# Designing a minibinder against an AraC/XylS-type protein

The target is a Pseudomonadota protein annotated as containing an AraC/XylS-type helix-turn-helix domain; the sequence here may be only one domain of it.

Target sequence: MIRFINCFRRRADVSPEEFRRHWSDPQFAALVERIVKATGAKRSTRNLSLQLPDINERLMQERGQEEPFDAVLEYWWDNARDLMAALGSPEGEKLLAEMRRLQESFVDFPRSRAFFTEAN

Starting binder, 91 residues: SYFEIYEKLTERFEKALEEMLERVDLSEREASRVENEAWIILFRLKLYAKALAEKGYTDEEIAEKAEELYERILEEVERVVEEEARRHARR

Backbone model:
Amino acid sequence: MIRFINCFRRRADVSPEEFRRHWSDPQFAALVERIVKATGAKRSTRNLSLQLPDINERLMQERGQEEPFDAVLEYWWDNARDLMAALGSPEGEKLLAEMRRLQESFVDFPRSRAFFTEAN
Amino acid sequence: SYFEIYEKLTERFEKALEEMLERVDLSEREASRVENEAWIILFRLKLYAKALAEKGYTDEEIAEKAEELYERILEEVERVVEEEARRHARR
Repeated sequence: MIRFINCFRRRADVSPEEFRRHWSDPQFAALVERIVKATGAKRSTRNLSLQLPDINERLMQERGQEEPFDAVLEYWWDNARDLMAALGSPEGEKLLAEMRRLQESFVDFPRSRAFFTEAN
Repeated sequence: SYFEIYEKLTERFEKALEEMLERVDLSEREASRVENEAWIILFRLKLYAKALAEKGYTDEEIAEKAEELYERILEEVERVVEEEARRHARR
């Protein structure tokens, strides 16, 4: 099982409430569903960080960690072959570009992270 | 188009990888890990072909250059398979 994990930070000019509105917008959900269908992803999740300022502050202090991310988007493929076929397709490329354009209005890309994992 | 060039090479690659794995003794988990790594290595070819298309190379030129990279990718993947097989033999 291969997973793409994208952790987002909101733009400085976007309030937490504005970010959550964008994250919850049906247009965003619909685009995720189109990507899942076009790429053959077996699962996707959109996870919004809880607003826990006192708890988050303690975690940062106790662990020396930076601020938590605002949200996490995940896609799952059975294996790297399926993932590469998805990323190598014209439709996959088109939809990922559309997703990037949608996210530009509320995501701070330089402060966000994306990576692939292999599940055991 | 470079998509078609890449797709044809992935079909050849699938068969070549199956043959490599048939020649070694790996567990299901070890074979799956090697397959995942092999397909990730092959994706460099798609990125290369796309870059050539963006620079204005013809499909014929892209196919020729992609074939050269493909051969190097096969050699790299063979090394990955052999290393895993050696690691397996030490268990």

The site spans a largely helical stretch of the target from Asn79 to Glu93, the strand residues Ile2, Phe116 and Glu118, and the end of the chain. All structures and shifts in binding here are predicted, not measured.

Each round changes the reference, the best design so far. Changed residues always belong to the binder, and the residues they touch belong to the target.

## Round 1

What happens on changing arginine 33 to lysine, asparagine 36 to glutamine and lysine 50 to arginine? Arg33 grazes Glu118, Asn36 hydrogen-bonds to Glu118 and the Ala80 backbone, and Lys50 forms a salt bridge with Glu93.

Result: The set is predicted to diminish binding and is dropped. No reliable binding arrangement emerges, so contacts cannot explain the loss.

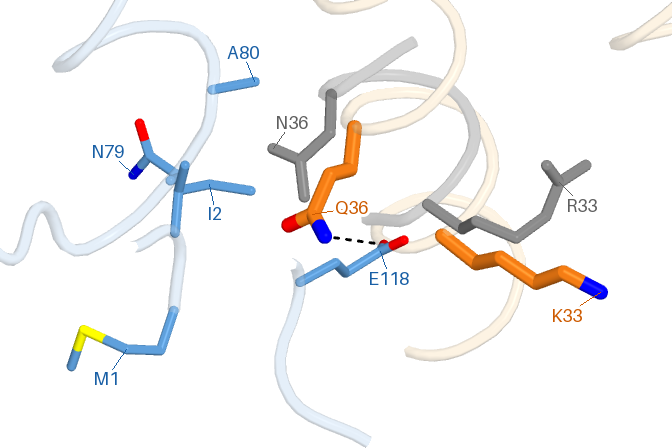
Asparagine 36 to glutamine and arginine 33 to lysine near target Ala80 and Glu118, with old side chains gray, new ones orange and target residues blue. In every panel, a dashed line is a polar contact in that particular model; the description keeps to bonds found in a majority of the models.

## Round 2

How does the binder fare with glutamate 14 to alanine and isoleucine 40 to phenylalanine? Glu14 forms a salt bridge with Arg81, while Ile40, on helix 2, rests against Ala80 and Met84.

Result: The pair is predicted to boost binding greatly and becomes the reference. Ala14 only brushes Arg81, but Phe40 keeps both partners and adds Ile2 and Phe116. The larger ring probably fills a hydrophobic patch better, though neither change is tested alone.

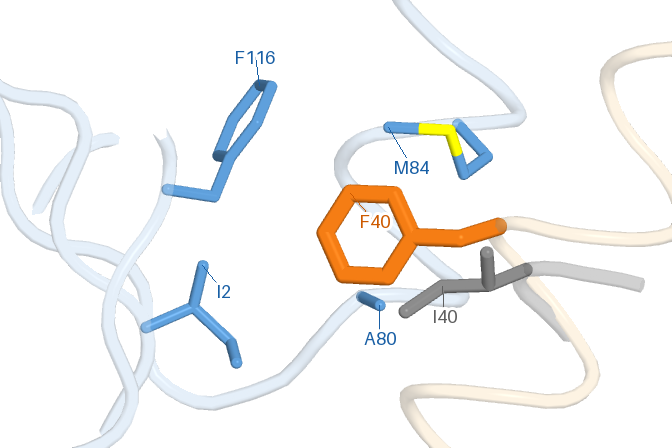
Isoleucine 40 to phenylalanine among target Ile2, Ala80, Met84 and Phe116.

## Round 3

What follows from tyrosine 6 to valine, alanine 14 to glutamate and lysine 50 to tyrosine? Tyr6 lies against Gly88, Ala14 brushes Arg81, and Lys50 pairs with Glu93.

Result: These changes are predicted to be very harmful, and the reference stays. The binder cannot be placed with confidence, leaving the cause open.

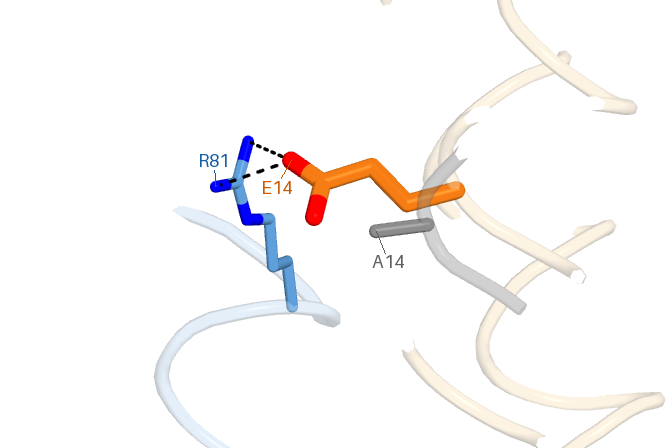
Alanine 14 to glutamate beside target Arg81.

## Round 4

What is the effect of phenylalanine 3 to isoleucine, alanine 14 to proline and phenylalanine 43 to methionine? Phe3 covers Gly88, Ser89, Pro90 and Glu93; Ala14 brushes Arg81; Phe43 contacts Met84 and Leu87.

Result: The trio is predicted to be harmful and is set aside. Pro14 meets Arg81, but Ile3 only skims Gly88 and Met43 loses Leu87. Reduced packing is a plausible cause, and proline may also strain helix 1.

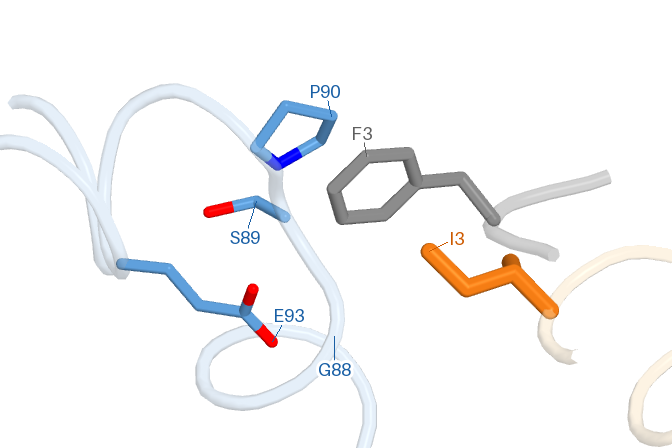
Phenylalanine 3 to isoleucine beside target Gly88, Ser89, Pro90 and Glu93.

## Round 5

What comes of tyrosine 2 to lysine, glutamate 11 to lysine and tryptophan 39 to tyrosine? Tyr2 packs against and hydrogen-bonds to Glu93, Glu11 has no steady partner, and Trp39 sits on Ala80 and Arg81.

Result: Together they are predicted to diminish binding, so none is kept. Lys2 forms a salt bridge with Glu93, Lys11 stays clear of the target, and Tyr39 keeps both partners. These contacts offer no clear explanation.

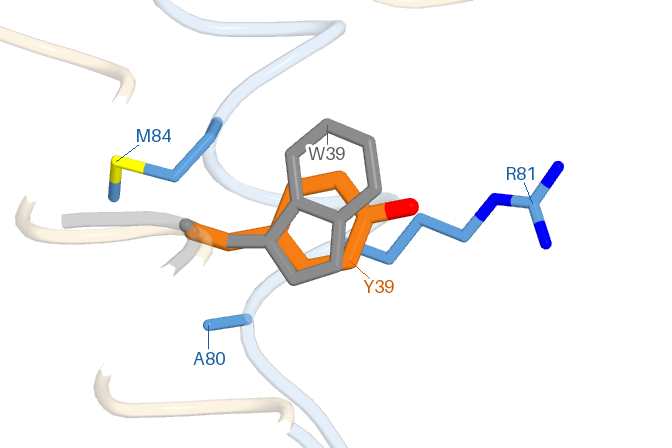
Tryptophan 39 to tyrosine near target Ala80, Arg81 and Met84.

## Round 6

How about phenylalanine 3 to glutamine with serine 32 to valine? Phe3 spans Gly88 to Pro90 and Glu93, whereas Ser32 makes no lasting contact.

Result: The reference stands, as the pair is predicted to diminish binding sharply. Val32 finds no partner, Gln3 only grazes Gly88 and Pro90, and the binder's Tyr2 and Tyr6 lose packing. A flat ring at position 3 may help seat helix 1.

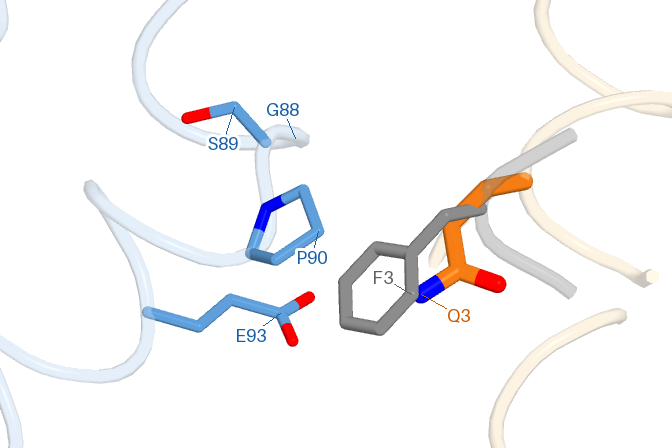
Phenylalanine 3 to glutamine beside target Gly88, Ser89, Pro90 and Glu93.

## Round 7

What do phenylalanine 40 to tryptophan and lysine 50 to arginine do? Phe40 touches Ile2, Ala80, Met84 and Phe116, and Lys50 has its salt bridge with Glu93.

Result: This combination is predicted to be harmful and is discarded. Trp40 trades Ile2 for Leu83, Arg50 scarcely reaches Glu93, and the binder's Asn36 also loses Ile2. Tryptophan may be too bulky, although the lost salt bridge could matter too.

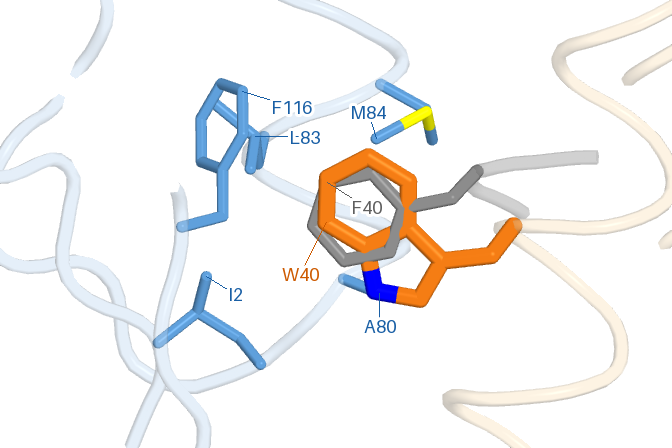
Phenylalanine 40 to tryptophan among target Ile2, Leu83, Met84 and Phe116.

## Round 8

What happens with phenylalanine 3 to leucine, tryptophan 39 to arginine and phenylalanine 43 to tyrosine? The old rings cover the Pro90 region, Ala80 and Arg81, and Met84 and Leu87, respectively.

Result: The set is predicted to diminish binding greatly and is dropped. No dependable arrangement is found. Arg39 might repel the target's Arg81, but that is only a chemical guess.

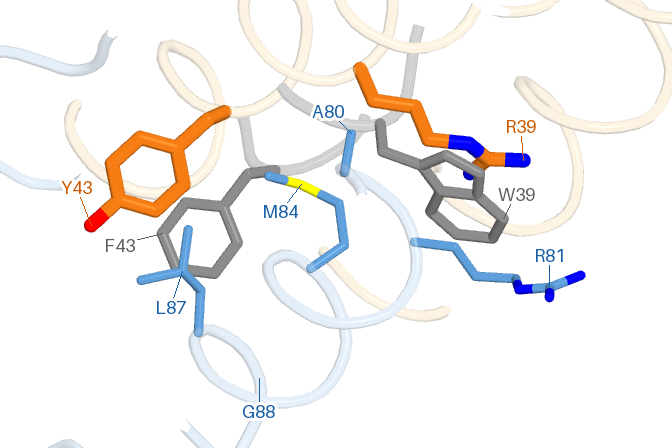
Phenylalanine 43 to tyrosine and tryptophan 39 to arginine near target Arg81, Met84 and Leu87.

## Round 9

How do phenylalanine 3 to leucine, arginine 33 to alanine and phenylalanine 40 to tyrosine fare? Phe3 covers the Pro90 region, Arg33 leans on Glu118, and Phe40 touches Ile2, Ala80, Met84 and Phe116.

Result: They are predicted to be very harmful, leaving the reference in place. Leu3 retains only Pro90, Ala33 loses its partner, and Tyr40 gives up Ile2 and Phe116. A hydroxyl may suit that hydrophobic patch poorly, but all three positions lose contact.

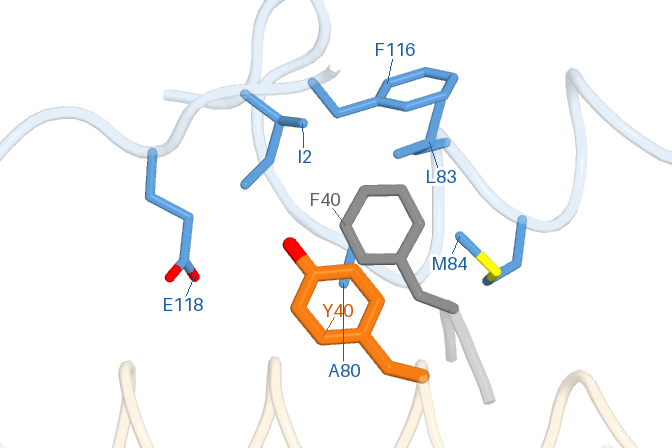
Phenylalanine 40 to tyrosine among target Ile2, Ala80, Met84 and Phe116.

## Round 10

What follows from asparagine 36 to aspartate, tryptophan 39 to tyrosine and arginine 72 to glutamate? Asn36 touches Ile2 and hydrogen-bonds to Glu118 and the Ala80 backbone. Trp39 sits on Ala80 and Arg81; Arg72, on helix 3, has no steady partner.

Result: The trio is predicted to be helpful and becomes the reference. Asp36 keeps the backbone bond, loses Glu118 and adds Asn79. Tyr39 keeps both partners, Glu72 has none, and the binder's Tyr6 gains a hydrogen bond to the Met84 backbone. Aspartate may suit the start of the target helix, where backbone NH groups are exposed, though credit cannot be divided.

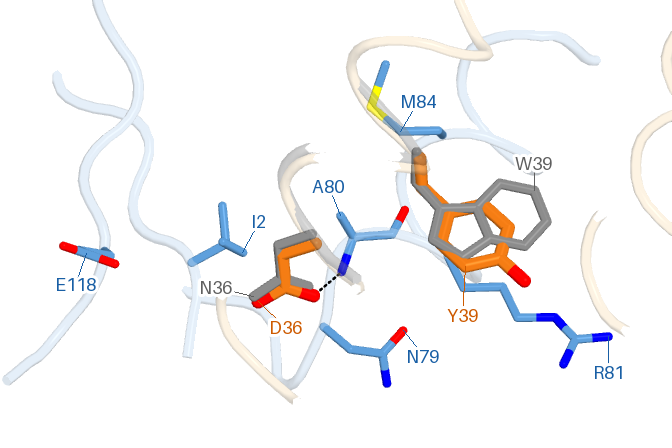
Asparagine 36 to aspartate and tryptophan 39 to tyrosine near target Asn79, Ala80 and Arg81.

## Round 11

What comes of phenylalanine 3 to isoleucine, tyrosine 6 to threonine and aspartate 36 to phenylalanine? Phe3 covers the Pro90 region, Tyr6 touches Gly88 and bonds to the Met84 backbone, and Asp36 bonds to the Ala80 backbone.

Result: These changes are predicted to diminish binding steeply and are not kept. The binder shifts, Ile3 and Thr6 lose contact, and Phe36 reaches Trp77 and Asp78 but forfeits the hydrogen bond. The new packing apparently cannot replace the lost anchors.

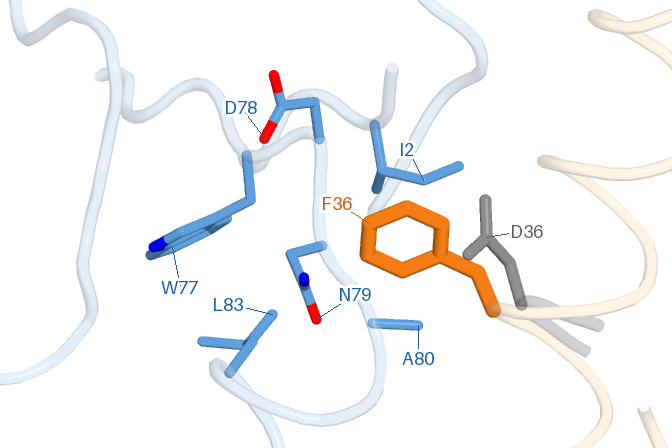
Aspartate 36 to phenylalanine near target Trp77, Asp78, Asn79 and Ala80.

## Round 12

What does arginine 29 to lysine do? Arg29 just grazes Asn120.

Result: The change is predicted to be harmless but brings no gain, so the reference stays. Lys29 has no steady partner, suggesting that this peripheral contact contributes little.

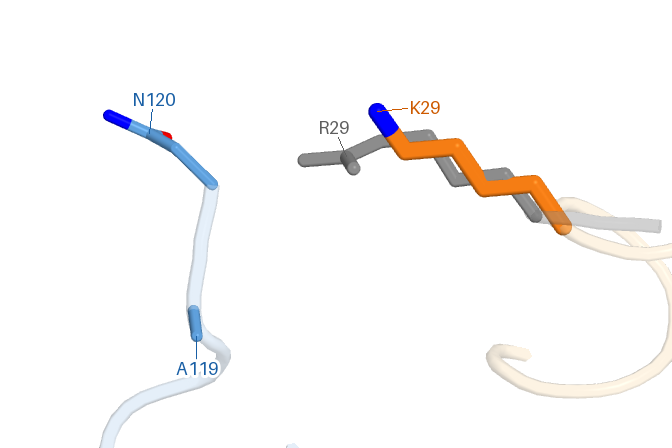
Arginine 29 to lysine beside target Ala119 and Asn120.

## Round 13

What is the effect of lysine 46 to tyrosine? Lys46 lies against Gly88 and forms a salt bridge with Glu93.

Result: This single change is predicted to boost binding and joins the reference. Tyr46 keeps both partners, with a hydrogen bond replacing the salt bridge. Its rigid ring probably fits well over the target's glycine, which has no side chain, while the hydroxyl still engages Glu93.

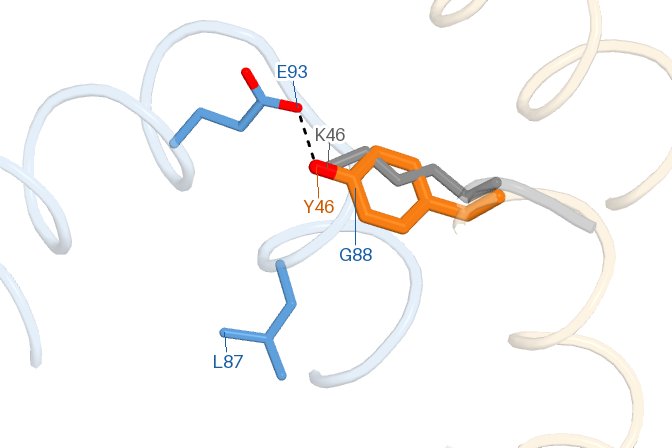
Lysine 46 to tyrosine near target Leu87, Gly88 and Glu93.

## Round 14

How about phenylalanine 3 to histidine, arginine 33 to histidine and alanine 38 to glycine? Phe3 covers Gly88 to Pro90 and Glu93, Arg33 brushes Glu118, and Ala38 has no lasting contact.

Result: Predicted to be helpful, all three enter the reference. His3 gives up Gly88 but hydrogen-bonds to Glu93, which the binder's Lys50 releases. His33 hydrogen-bonds to Glu118, and Gly38 has no partner. Rings that both pack and donate hydrogen bonds plausibly suit these glutamates, though no change is isolated.

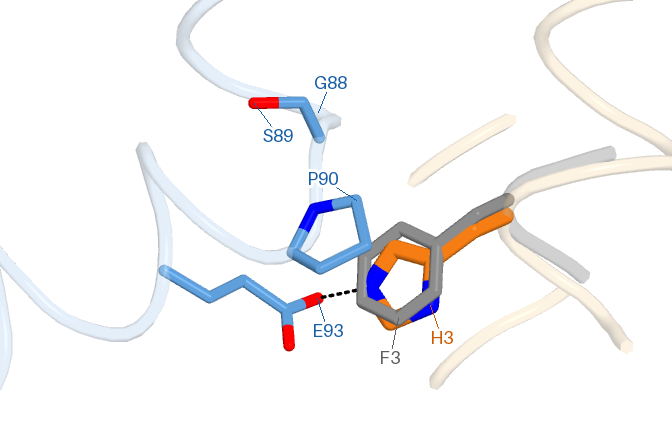
Phenylalanine 3 to histidine beside target Gly88, Ser89, Pro90 and Glu93.

## Round 15

What happens with alanine 14 to glutamine? Ala14 makes only glancing contact with Arg81.

Result: The change is predicted to be neutral and is not adopted. Gln14 also just brushes Arg81, so its extra length seems to add nothing.

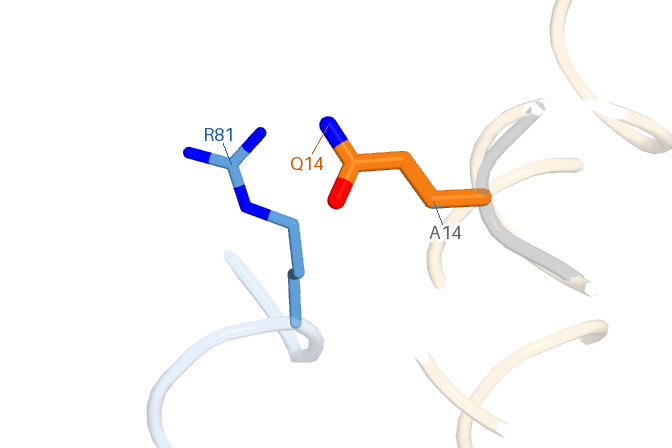
Alanine 14 to glutamine beside target Arg81.

## Round 16

How does arginine 29 to asparagine fare? In this reference, Arg29 rests against Asn120.

Result: The reference stays, with predicted binding essentially unchanged. Asn29 loses the contact, which again appears dispensable.

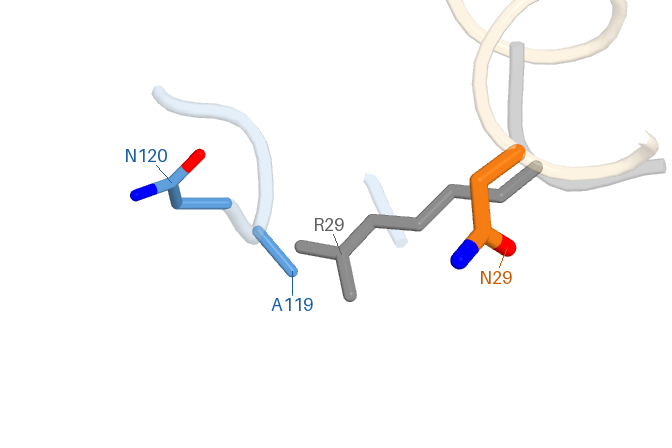
Arginine 29 to asparagine beside target Ala119 and Asn120.

## Round 17

What follows from tyrosine 46 to leucine? Tyr46 packs against Gly88 and Glu93 and hydrogen-bonds to the latter.

Result: Leucine is predicted to diminish binding, so tyrosine stays. Leu46 touches only Gly88. Since lysine and tyrosine both reach Glu93, a long side chain with a polar tip probably matters here.

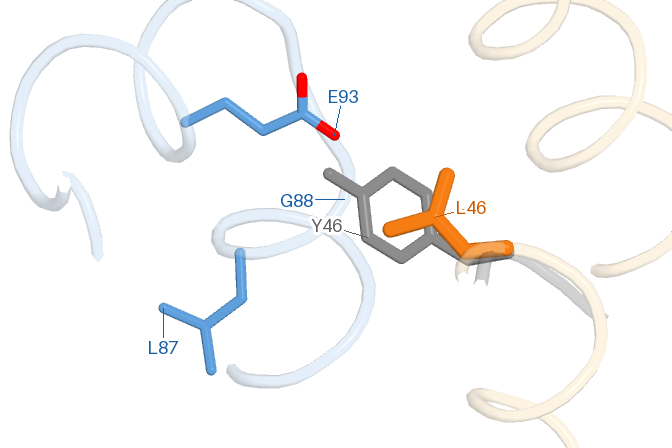
Tyrosine 46 to leucine near target Leu87, Gly88 and Glu93.

## What this target wants

The best design comes from round 14 and includes the changes from rounds 2, 10 and 13. It is predicted to bind far better than the start, with a confidently modelled interface.

Final sequence: SYHEIYEKLTERFAKALEEMLERVDLSEREASHVEDEGYFILFRLYLYAKALAEKGYTDEEIAEKAEELYEEILEEVERVVEEEARRHARR

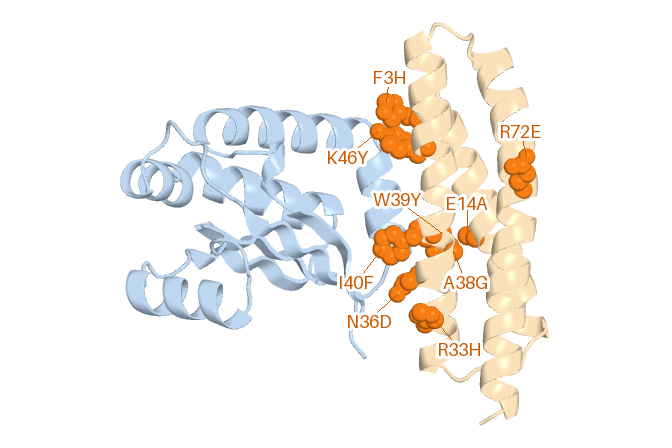
The final complex, with the target pale blue, the binder pale orange and side chains that differ from the start as orange spheres.

The predictions favor a hydrophobic center on binder helix 2: Phe40 against target Ile2, Ala80, Met84 and Phe116, and Phe43 against Met84 and Leu87. Beside it, a ring at binder position 39 covers Ala80 and Arg81, and a short hydrogen-bond acceptor, Asp36, meets the Ala80 backbone.

Around that center they favor rings that also hydrogen-bond: binder Tyr2, His3 and Tyr46 at target Glu93, Tyr6 at the Met84 backbone, and His33 at Glu118. Only position 46 among these is tested alone. Binder positions 14 and 29 tolerate the single changes tried.

The predictions argue against leucine at binder position 46. More tentatively, since the changes come in groups, they disfavor removing the rings at 3 and 6, enlarging the side chains at 36 or 40, and replacing Phe43.